The target is a tRNA/rRNA methyltransferase SpoU type domain-containing protein from the Patescibacteria group.

Target sequence: MRERVVILHNIRSTHNVGSIFRTADAAGISKIFLTGYTPAPLDRFLREAKSIAKVALGAEKTVPWEKVLNLGALLNRLKKDGYSIVAVEQSKRSKDYRTWKGRGKAALIFGNEVRGLSSAVLQHSNLCIEIPMQGSKESLNVSVAAGIILFHQAL

Starting minibinder: MAELKEELLDLMEEVMDILEELPDEDDELYKKAAEVFEAMEDVRERGEDEAEYEAIIEKVKEFLQ

Predicted complex (target, then binder):
């Protein structure tokens, strides 16, 4: 089965987090992991993050999610559970996302809006995929990239 | 206040860089950095005035020394 989970690693913007929750709900993503300093829909006292709720429009209540400080520990857990770790990032070894066949369970990692994903994170990944840029811009907003990648994989 | 919020986020990145370089969660420095990180999260999510932001920023800068 093609089970998909999403890891949002070190995302700064609550708007991007909320947007990705909506996209994940629409694309049938099983769970979102919020790692590093990515803001969560609830704080540790279970109080709502109004800025995320405003954008997610209820998706933060329908898509299961888990806040995890340590990405490395999470990736080890997911690998033991049979997930392929797929980083979404432009790198020397990344492949065009359209060439990825996507068998089995996968965890898709999206990174910081400016810094992307570190080399350490990429080393933990089984595969790195990218959206090839055709114009003068070097990258896309992370929520836009998530829309493209997640709906490509929903097929 | 916008400037203080941005400064706090920058410090959260610095503390996260430390946490990501440490080998395991049982490390004493990891535990201290994680506590500092949680305190920053509390202020980011609930902080309403400049004094609260200024206090946590000063504390974190001292930790980073």
């Amino acid at each position: 089965m093609r089970e998909r989970v999403v890891i949002l690693h070190n995302i700064r913007s609550t708007h991007n987090v909320g947007s990705i929750f909506r996209t994940a709900d629409a694309a049938g993503i099983s769970k979102i992991f919020l790692t590093g300093y990515t803001p969560a829909p609830l704080d540790r006292f279970l109080r709502e993050a109004k800025s995320i709720a405003k954008v997610a429009l209820g998706a933060e209540k329908t898509v299961p999610w888990e806040k995890v400080l340590n990405l490395g520990a999470l990736l080890n857990r997911l690998k033991k559970d049979g997930y392929s770790i797929v980083a979404v990032e432009q790198s020397k070894r990344s492949k065009d996302y359209r060439t990825w066949k996507g068998r089995g369970k996968a965890a898709l990692i999206f990174g910081n809006e400016v810094r992307g994903l570190s080399s350490a994170v990429l080393q933990h990944s089984n595969l790195c995929i990218e959206i090839p840029m055709q114009g003068s811009k070097e990258s896309l907003n992370v929520s836009v990239a998530a829309g493209i990648i997640l709906f490509h994989q929903a097929l | 206040m916008a400037e203080l919020k941005e400064e706090l986020l920058d410090l959260m990145e610095e503390v996260m860089d430390i946490l990501e370089e440490l080998p395991d969660e049982d490390d004493e420095l990891y535990k201290k950095a994680a506590e500092v990180f949680e305190a920053m999260e509390d202020v980011r999510e609930r902080g309403e005035d400049e004094a609260e932001y200024e206090a946590i920023i000063e504390k974190v800068k001292e930790f980073l020394q």

All structures and binding outcomes here are computer predictions, not measurements.

What happens when the starting binder takes E38Y/R46H? Predicted affinity is higher, and this becomes the working design. In helix 2, Glu38 only grazed the target's Arg44, whereas Tyr38 rests against target Leu69. Arg46 held a positive charge beside the target's Arg47; His46 hydrogen-bonds to that arginine and lies against target Asp43. Added hydrophobic contact and reduced repulsion may both help, but the trial cannot separate them.

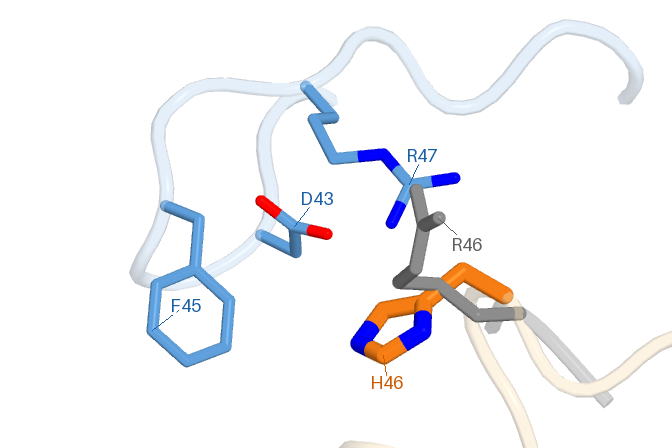
R46H beside target Asp43, Phe45 and Arg47, with the old side chain gray, the new one orange and target residues blue. Dashes in these pictures mark polar contacts in a single prediction; the description keeps to bonds found in a majority of the models.

How does the working design respond to E13D/E20Q/E41M? It scores far lower. Binder Glu13 had salt bridges to target Arg12 and Arg115, Glu20 hydrogen-bonded to target His9 and Asn10, and Glu41 paired with target Lys67. The variant cannot be placed reliably on the target, so what replaces those contacts is unknown.

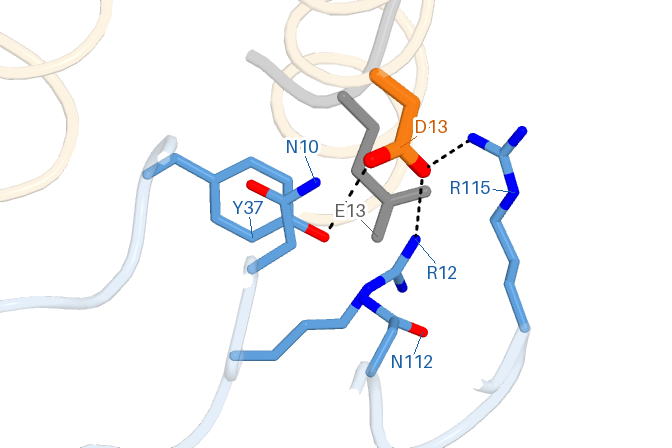
E13D with target Asn10, Arg12, Tyr37 and Arg115.

What about E20Q alone? It is predicted to weaken binding greatly. Gln20, in helix 1, loses the glutamate's hydrogen bonds to target His9 and Asn10, and binder Glu25 loses one to target Asn70. Giving up these bonds without replacements probably accounts for the cost.

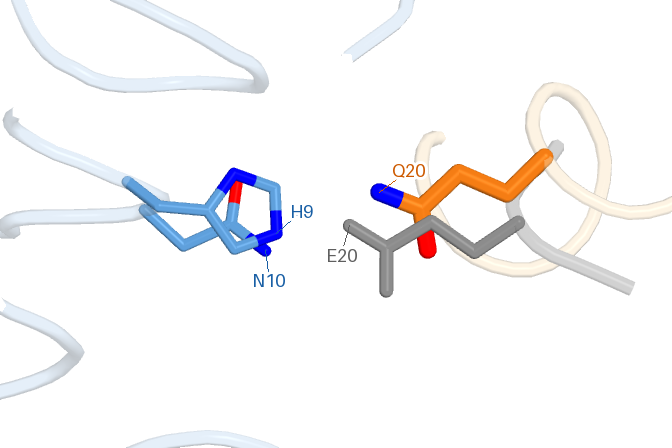
E20Q beside target His9 and Asn10.

And E13D alone? The calculation disfavors it. Though shorter, Asp13 in helix 1 keeps the salt bridges to target Arg12 and Arg115 and the hydrogen bond to target Tyr37. The contacts do not explain the drop.

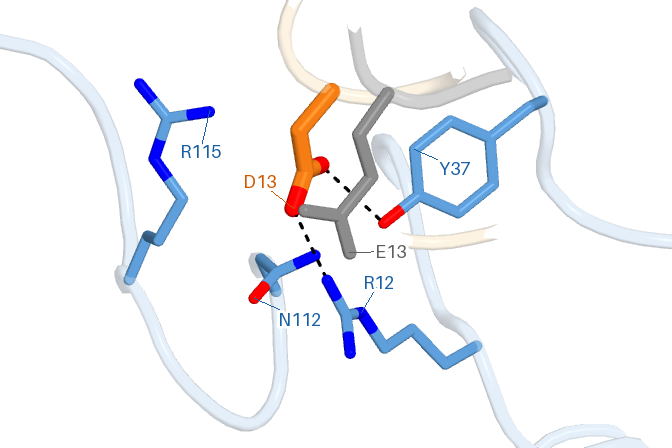
E13D among target Arg12, Tyr37 and Arg115.

Where does M16N/E25L/F37M lead? It scores above the working design, and all three changes are carried forward. In helix 1, Met16 lay against target Gly36, Tyr37 and Leu69; Asn16 keeps the tyrosine contact and hydrogen-bonds to target Asn10, which binder Glu20 releases. In the loop, Leu25 still touches target Asn70, without the glutamate's hydrogen bond. In helix 2, Met37 retains the phenylalanine's contact with target Tyr37 but leaves Leu69. Binder Met12 also meets that tyrosine now. Slimmer side chains may fit better around its ring, though this trial singles out no change.

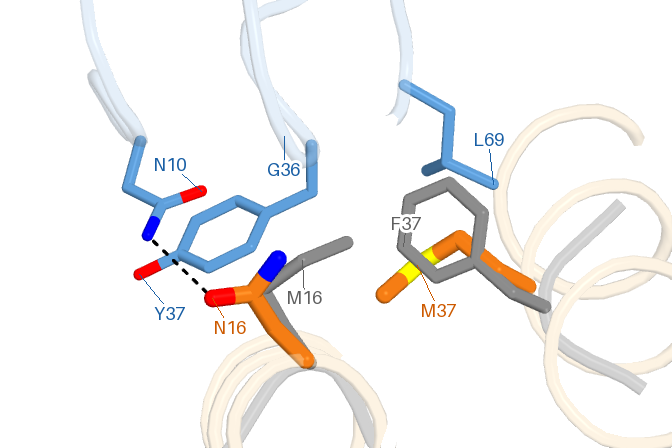
M16N/F37M with target Asn10, Gly36, Tyr37 and Leu69.

What do two serines, L9S/H46S, do? Predicted affinity is about the same, and neither is kept. Ser9 contacts target Arg12, as the leucine did. Ser46 gives up the histidine's hydrogen bond, here made to target Asp43, and scarcely reaches Arg47. Those contacts may matter little, or new ones from binder Asp42 and Glu45 to target Phe45 and Asp43 may compensate.

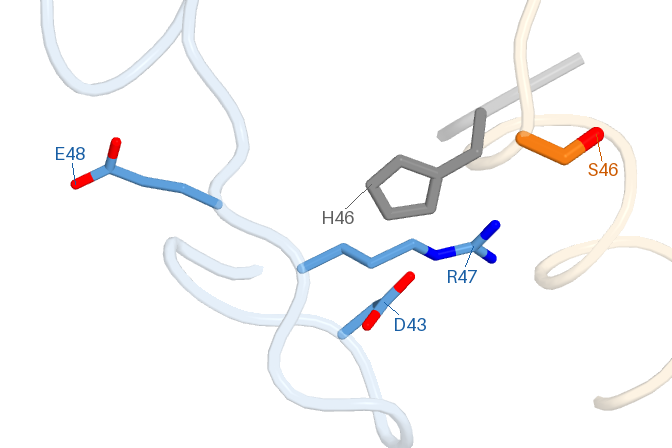
H46S near target Asp43, Arg47 and Glu48.

How does L25F/A39V/E41Q fare? It scores far below the working design. Binder Phe25 adds contact with target Ala73, and position 39 stays at the fringe of target Arg44. Gln41 trades a salt bridge with target Lys67 for a hydrogen bond to the backbone of target Gly36. The lost charge pair is a plausible cause, although it is not tested alone.

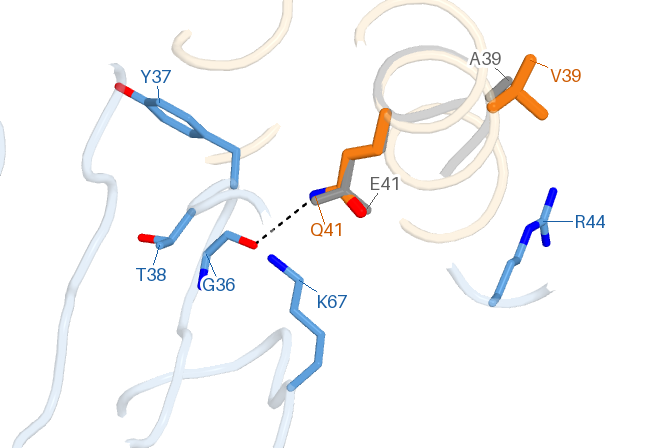
A39V/E41Q with target Gly36, Tyr37, Arg44 and Lys67.

What would you expect of L25M/Y30F/D42K? The calculation strongly disfavors it. Met25 has less contact with target Asn70 than the leucine had, and Phe30 lacks the hydroxyl that bonded to that asparagine. Binder Asp42 had a salt bridge with target Arg44, while Lys42 sits near the like charge of target Arg47. Both the charge reversal and the looser hold on Asn70 could contribute.

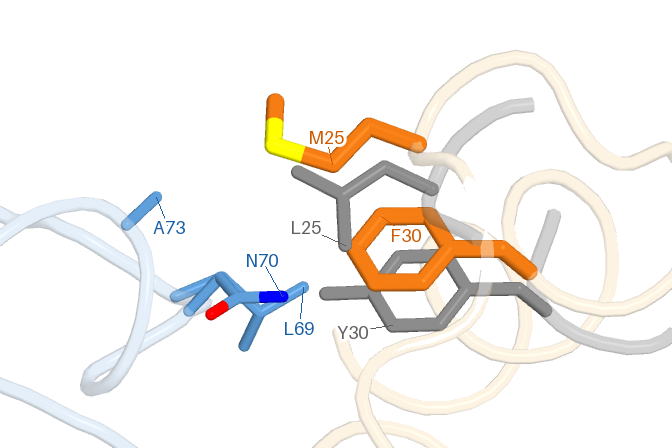
L25M/Y30F beside target Leu69, Asn70 and Ala73.

Which way does E13A/L19Q/R44K move things? Predicted affinity is far lower. Ala13 cannot form salt bridges to target Arg12 and Arg115 or the hydrogen bond to Tyr37, and binder Asp10 loses its own bridge to Arg12. Polar Gln19 largely gives up the leucine's contact with target Leu69. Binder Lys44 bonds to the target backbone at Arg12, where the arginine bonded at Tyr37 and lay against Pro39. Any of these losses may matter, and new salt bridges to target Arg44 and Arg47 apparently fail to offset them.

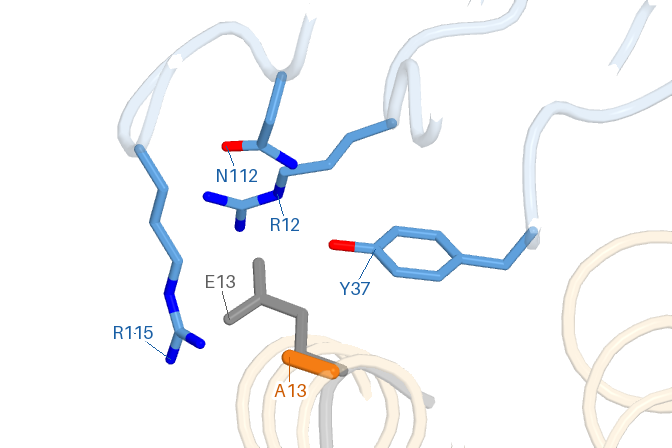
E13A among target Arg12, Tyr37 and Arg115.

What follows from E13R/E41G? The pair is predicted to weaken binding. Binder Arg13 still lies against target Tyr37, but puts a positive charge beside target Arg115, where the glutamate formed a salt bridge. Gly41 has no side chain to pair with target Lys67. Both changes remove acids facing basic residues, which likely explains the result.

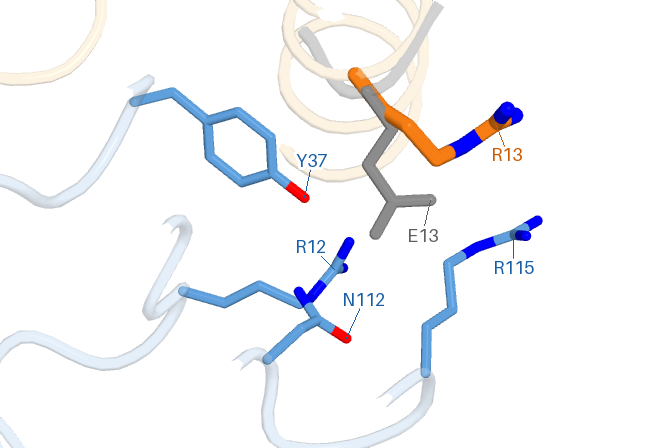
E13R with target Arg12, Tyr37 and Arg115.

How about M12I/E13L/H46E? It scores far below the working design. Previously, binder Met12 touched target Tyr37, Glu13 paired with target Arg12 and Arg115, and His46 bonded to target Asp43. No dependable bound structure emerges, so we can only infer that leucine suits those arginines poorly, or that glutamate is unwelcome near Asp43.

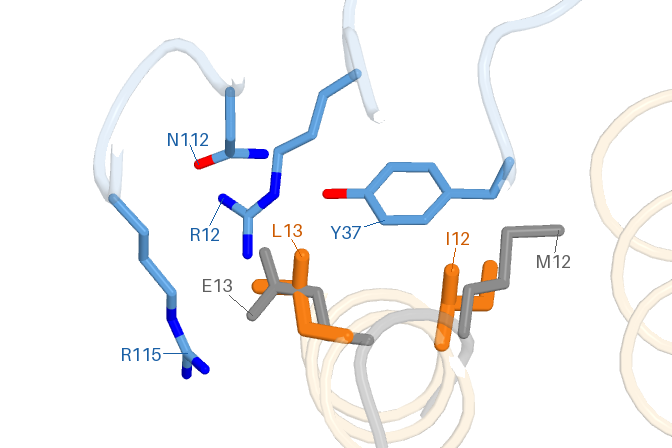
M12I/E13L with target Arg12, Tyr37 and Arg115.

What does H46A do by itself? Predicted affinity is essentially unchanged, and the histidine stays. Ala46 loses the contacts with target Asp43 and Arg47, while binder Asp42 and Glu45 gain contacts nearby, as they did with serine. Histidine thus seems dispensable, suggesting that the first trial's gain came from removing the binder's Arg46, adding Tyr38, or both.

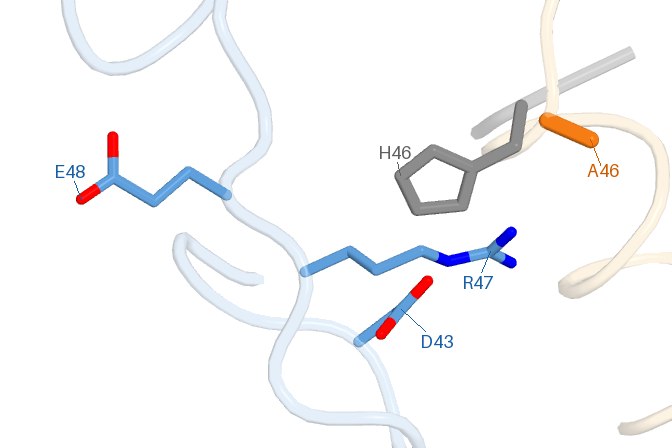
H46A near target Asp43, Arg47 and Glu48.

What does E13D do in the present working design? It is predicted to strengthen binding, and it is carried forward. Like the glutamate, Asp13 pairs with target Arg12 and Arg115 and hydrogen-bonds to Tyr37, while binder Asn16 loses contact with that tyrosine. These contacts offer no clear explanation. The same change was disfavored before M16N/E25L/F37M, so the preferred length of this acid appears to depend on the surrounding binder residues.

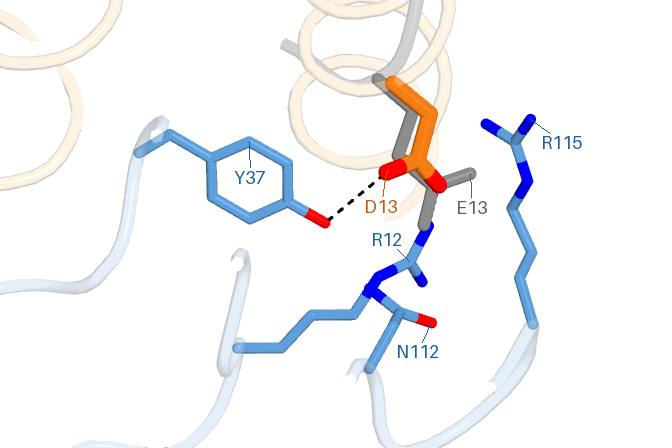
E13D among target Arg12, Tyr37 and Arg115.

Where does L19I/E20Q land? It scores about level with the working design and is not adopted. Ile19 maintains contact with target Leu69 and adds a backbone hydrogen bond to Asn70. Gln20 exchanges the bond to target His9 for bonds to the backbone of target Leu69 and Leu71, while binder Asn16 and Tyr30 lose their hydrogen bonds. Gains may balance losses here, unlike the earlier E20Q trial, where glutamine found no new partners.

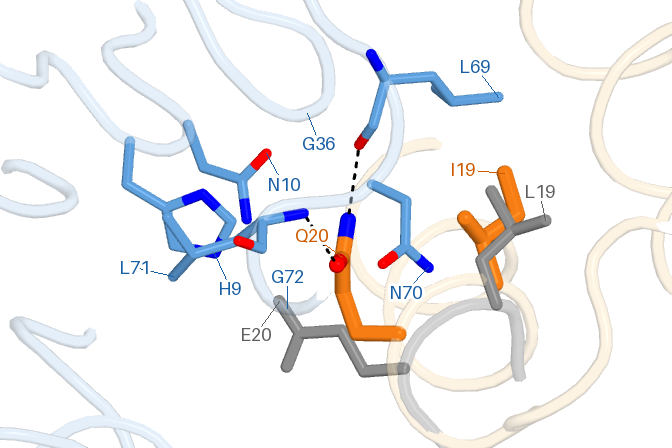
L19I/E20Q with target His9, Asn10, Leu69, Asn70 and Leu71.

What comes of E6I/L19M/Y30I? Predicted affinity falls sharply. Met19 preserves contact with target Leu69, but neither isoleucine engages the target consistently. Binder Glu6's salt bridge to target Arg12 disappears, as do the contacts of binder Tyr30 and Leu25 with target Asn70. These losses are the likelier causes, though their shares are unknown.

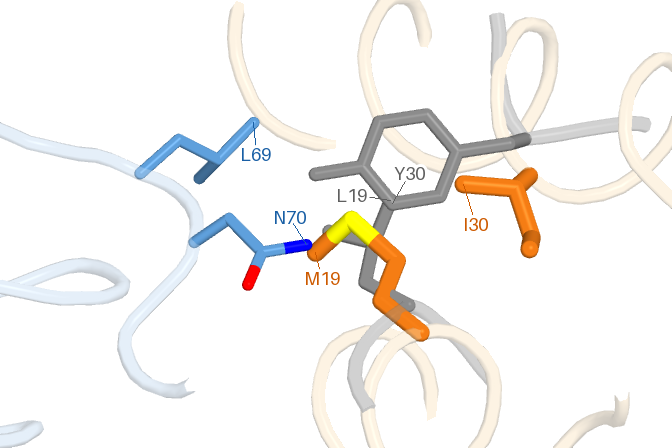
L19M/Y30I beside target Leu69 and Asn70.

What if M37F restores the original phenylalanine? The calculation strongly disfavors it. Binder Met37 touched only target Tyr37, whereas Phe37 also reaches Gly36 and Leu69, so lost contact cannot be the reason. Perhaps the rigid ring fits this version of the interface less easily than flexible methionine does.

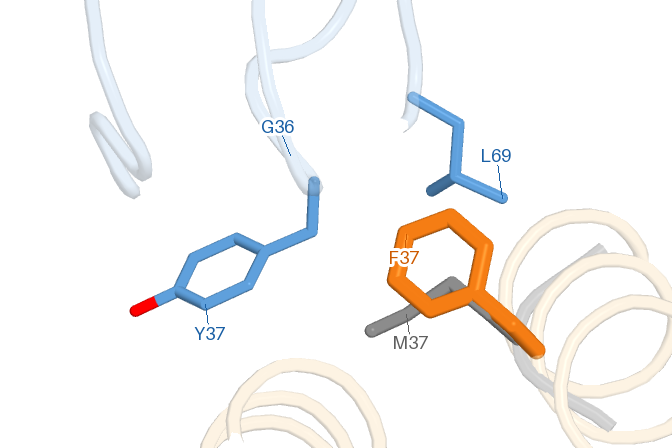
M37F with target Gly36, Tyr37 and Leu69.

The best design overall carries E13D/M16N/E25L/F37M/E38Y/R46H. Its predicted affinity is far higher than the starting binder's, and its interface is modelled with confidence.

Final sequence: MAELKEELLDLMDEVNDILEELPDLDDELYKKAAEVMYAMEDVREHGEDEAEYEAIIEKVKEFLQ

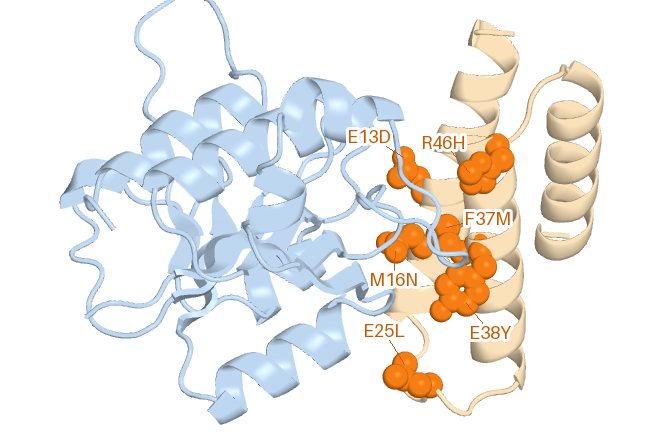
The final complex, with the target pale blue, the binder pale orange and side chains that differ from the start as orange spheres.

So what does this target want from a binder? The predictions favor acids facing its basic residues. On helix 1, binder Glu6, Asp10, Asp13 and Asp17 engage target Arg12 and Arg115, with aspartate preferred at 13 only in the later setting. On helix 2, Glu41 and Asp42 pair with target Lys67 and Arg44. Around target Tyr37 and Leu69, the favored design places the hydrophobic side chains of Met12, Leu19, Met37 and Tyr38, of which only Met37 is tested alone. Binder Asn16, Glu20 and Tyr30 supply hydrogen bonds to target Asn10, His9 and Asn70, respectively, while binder position 46 tolerates small neutral residues.

The calculation disfavors designs that remove or reverse the charge at binder positions 6, 13, 41 or 42, or that drop Tyr30's hydroxyl, although that evidence comes from combined changes. It also argues against losing Glu20's hydrogen bonding without replacement, and against returning phenylalanine to position 37, even though the ring touches more of the target.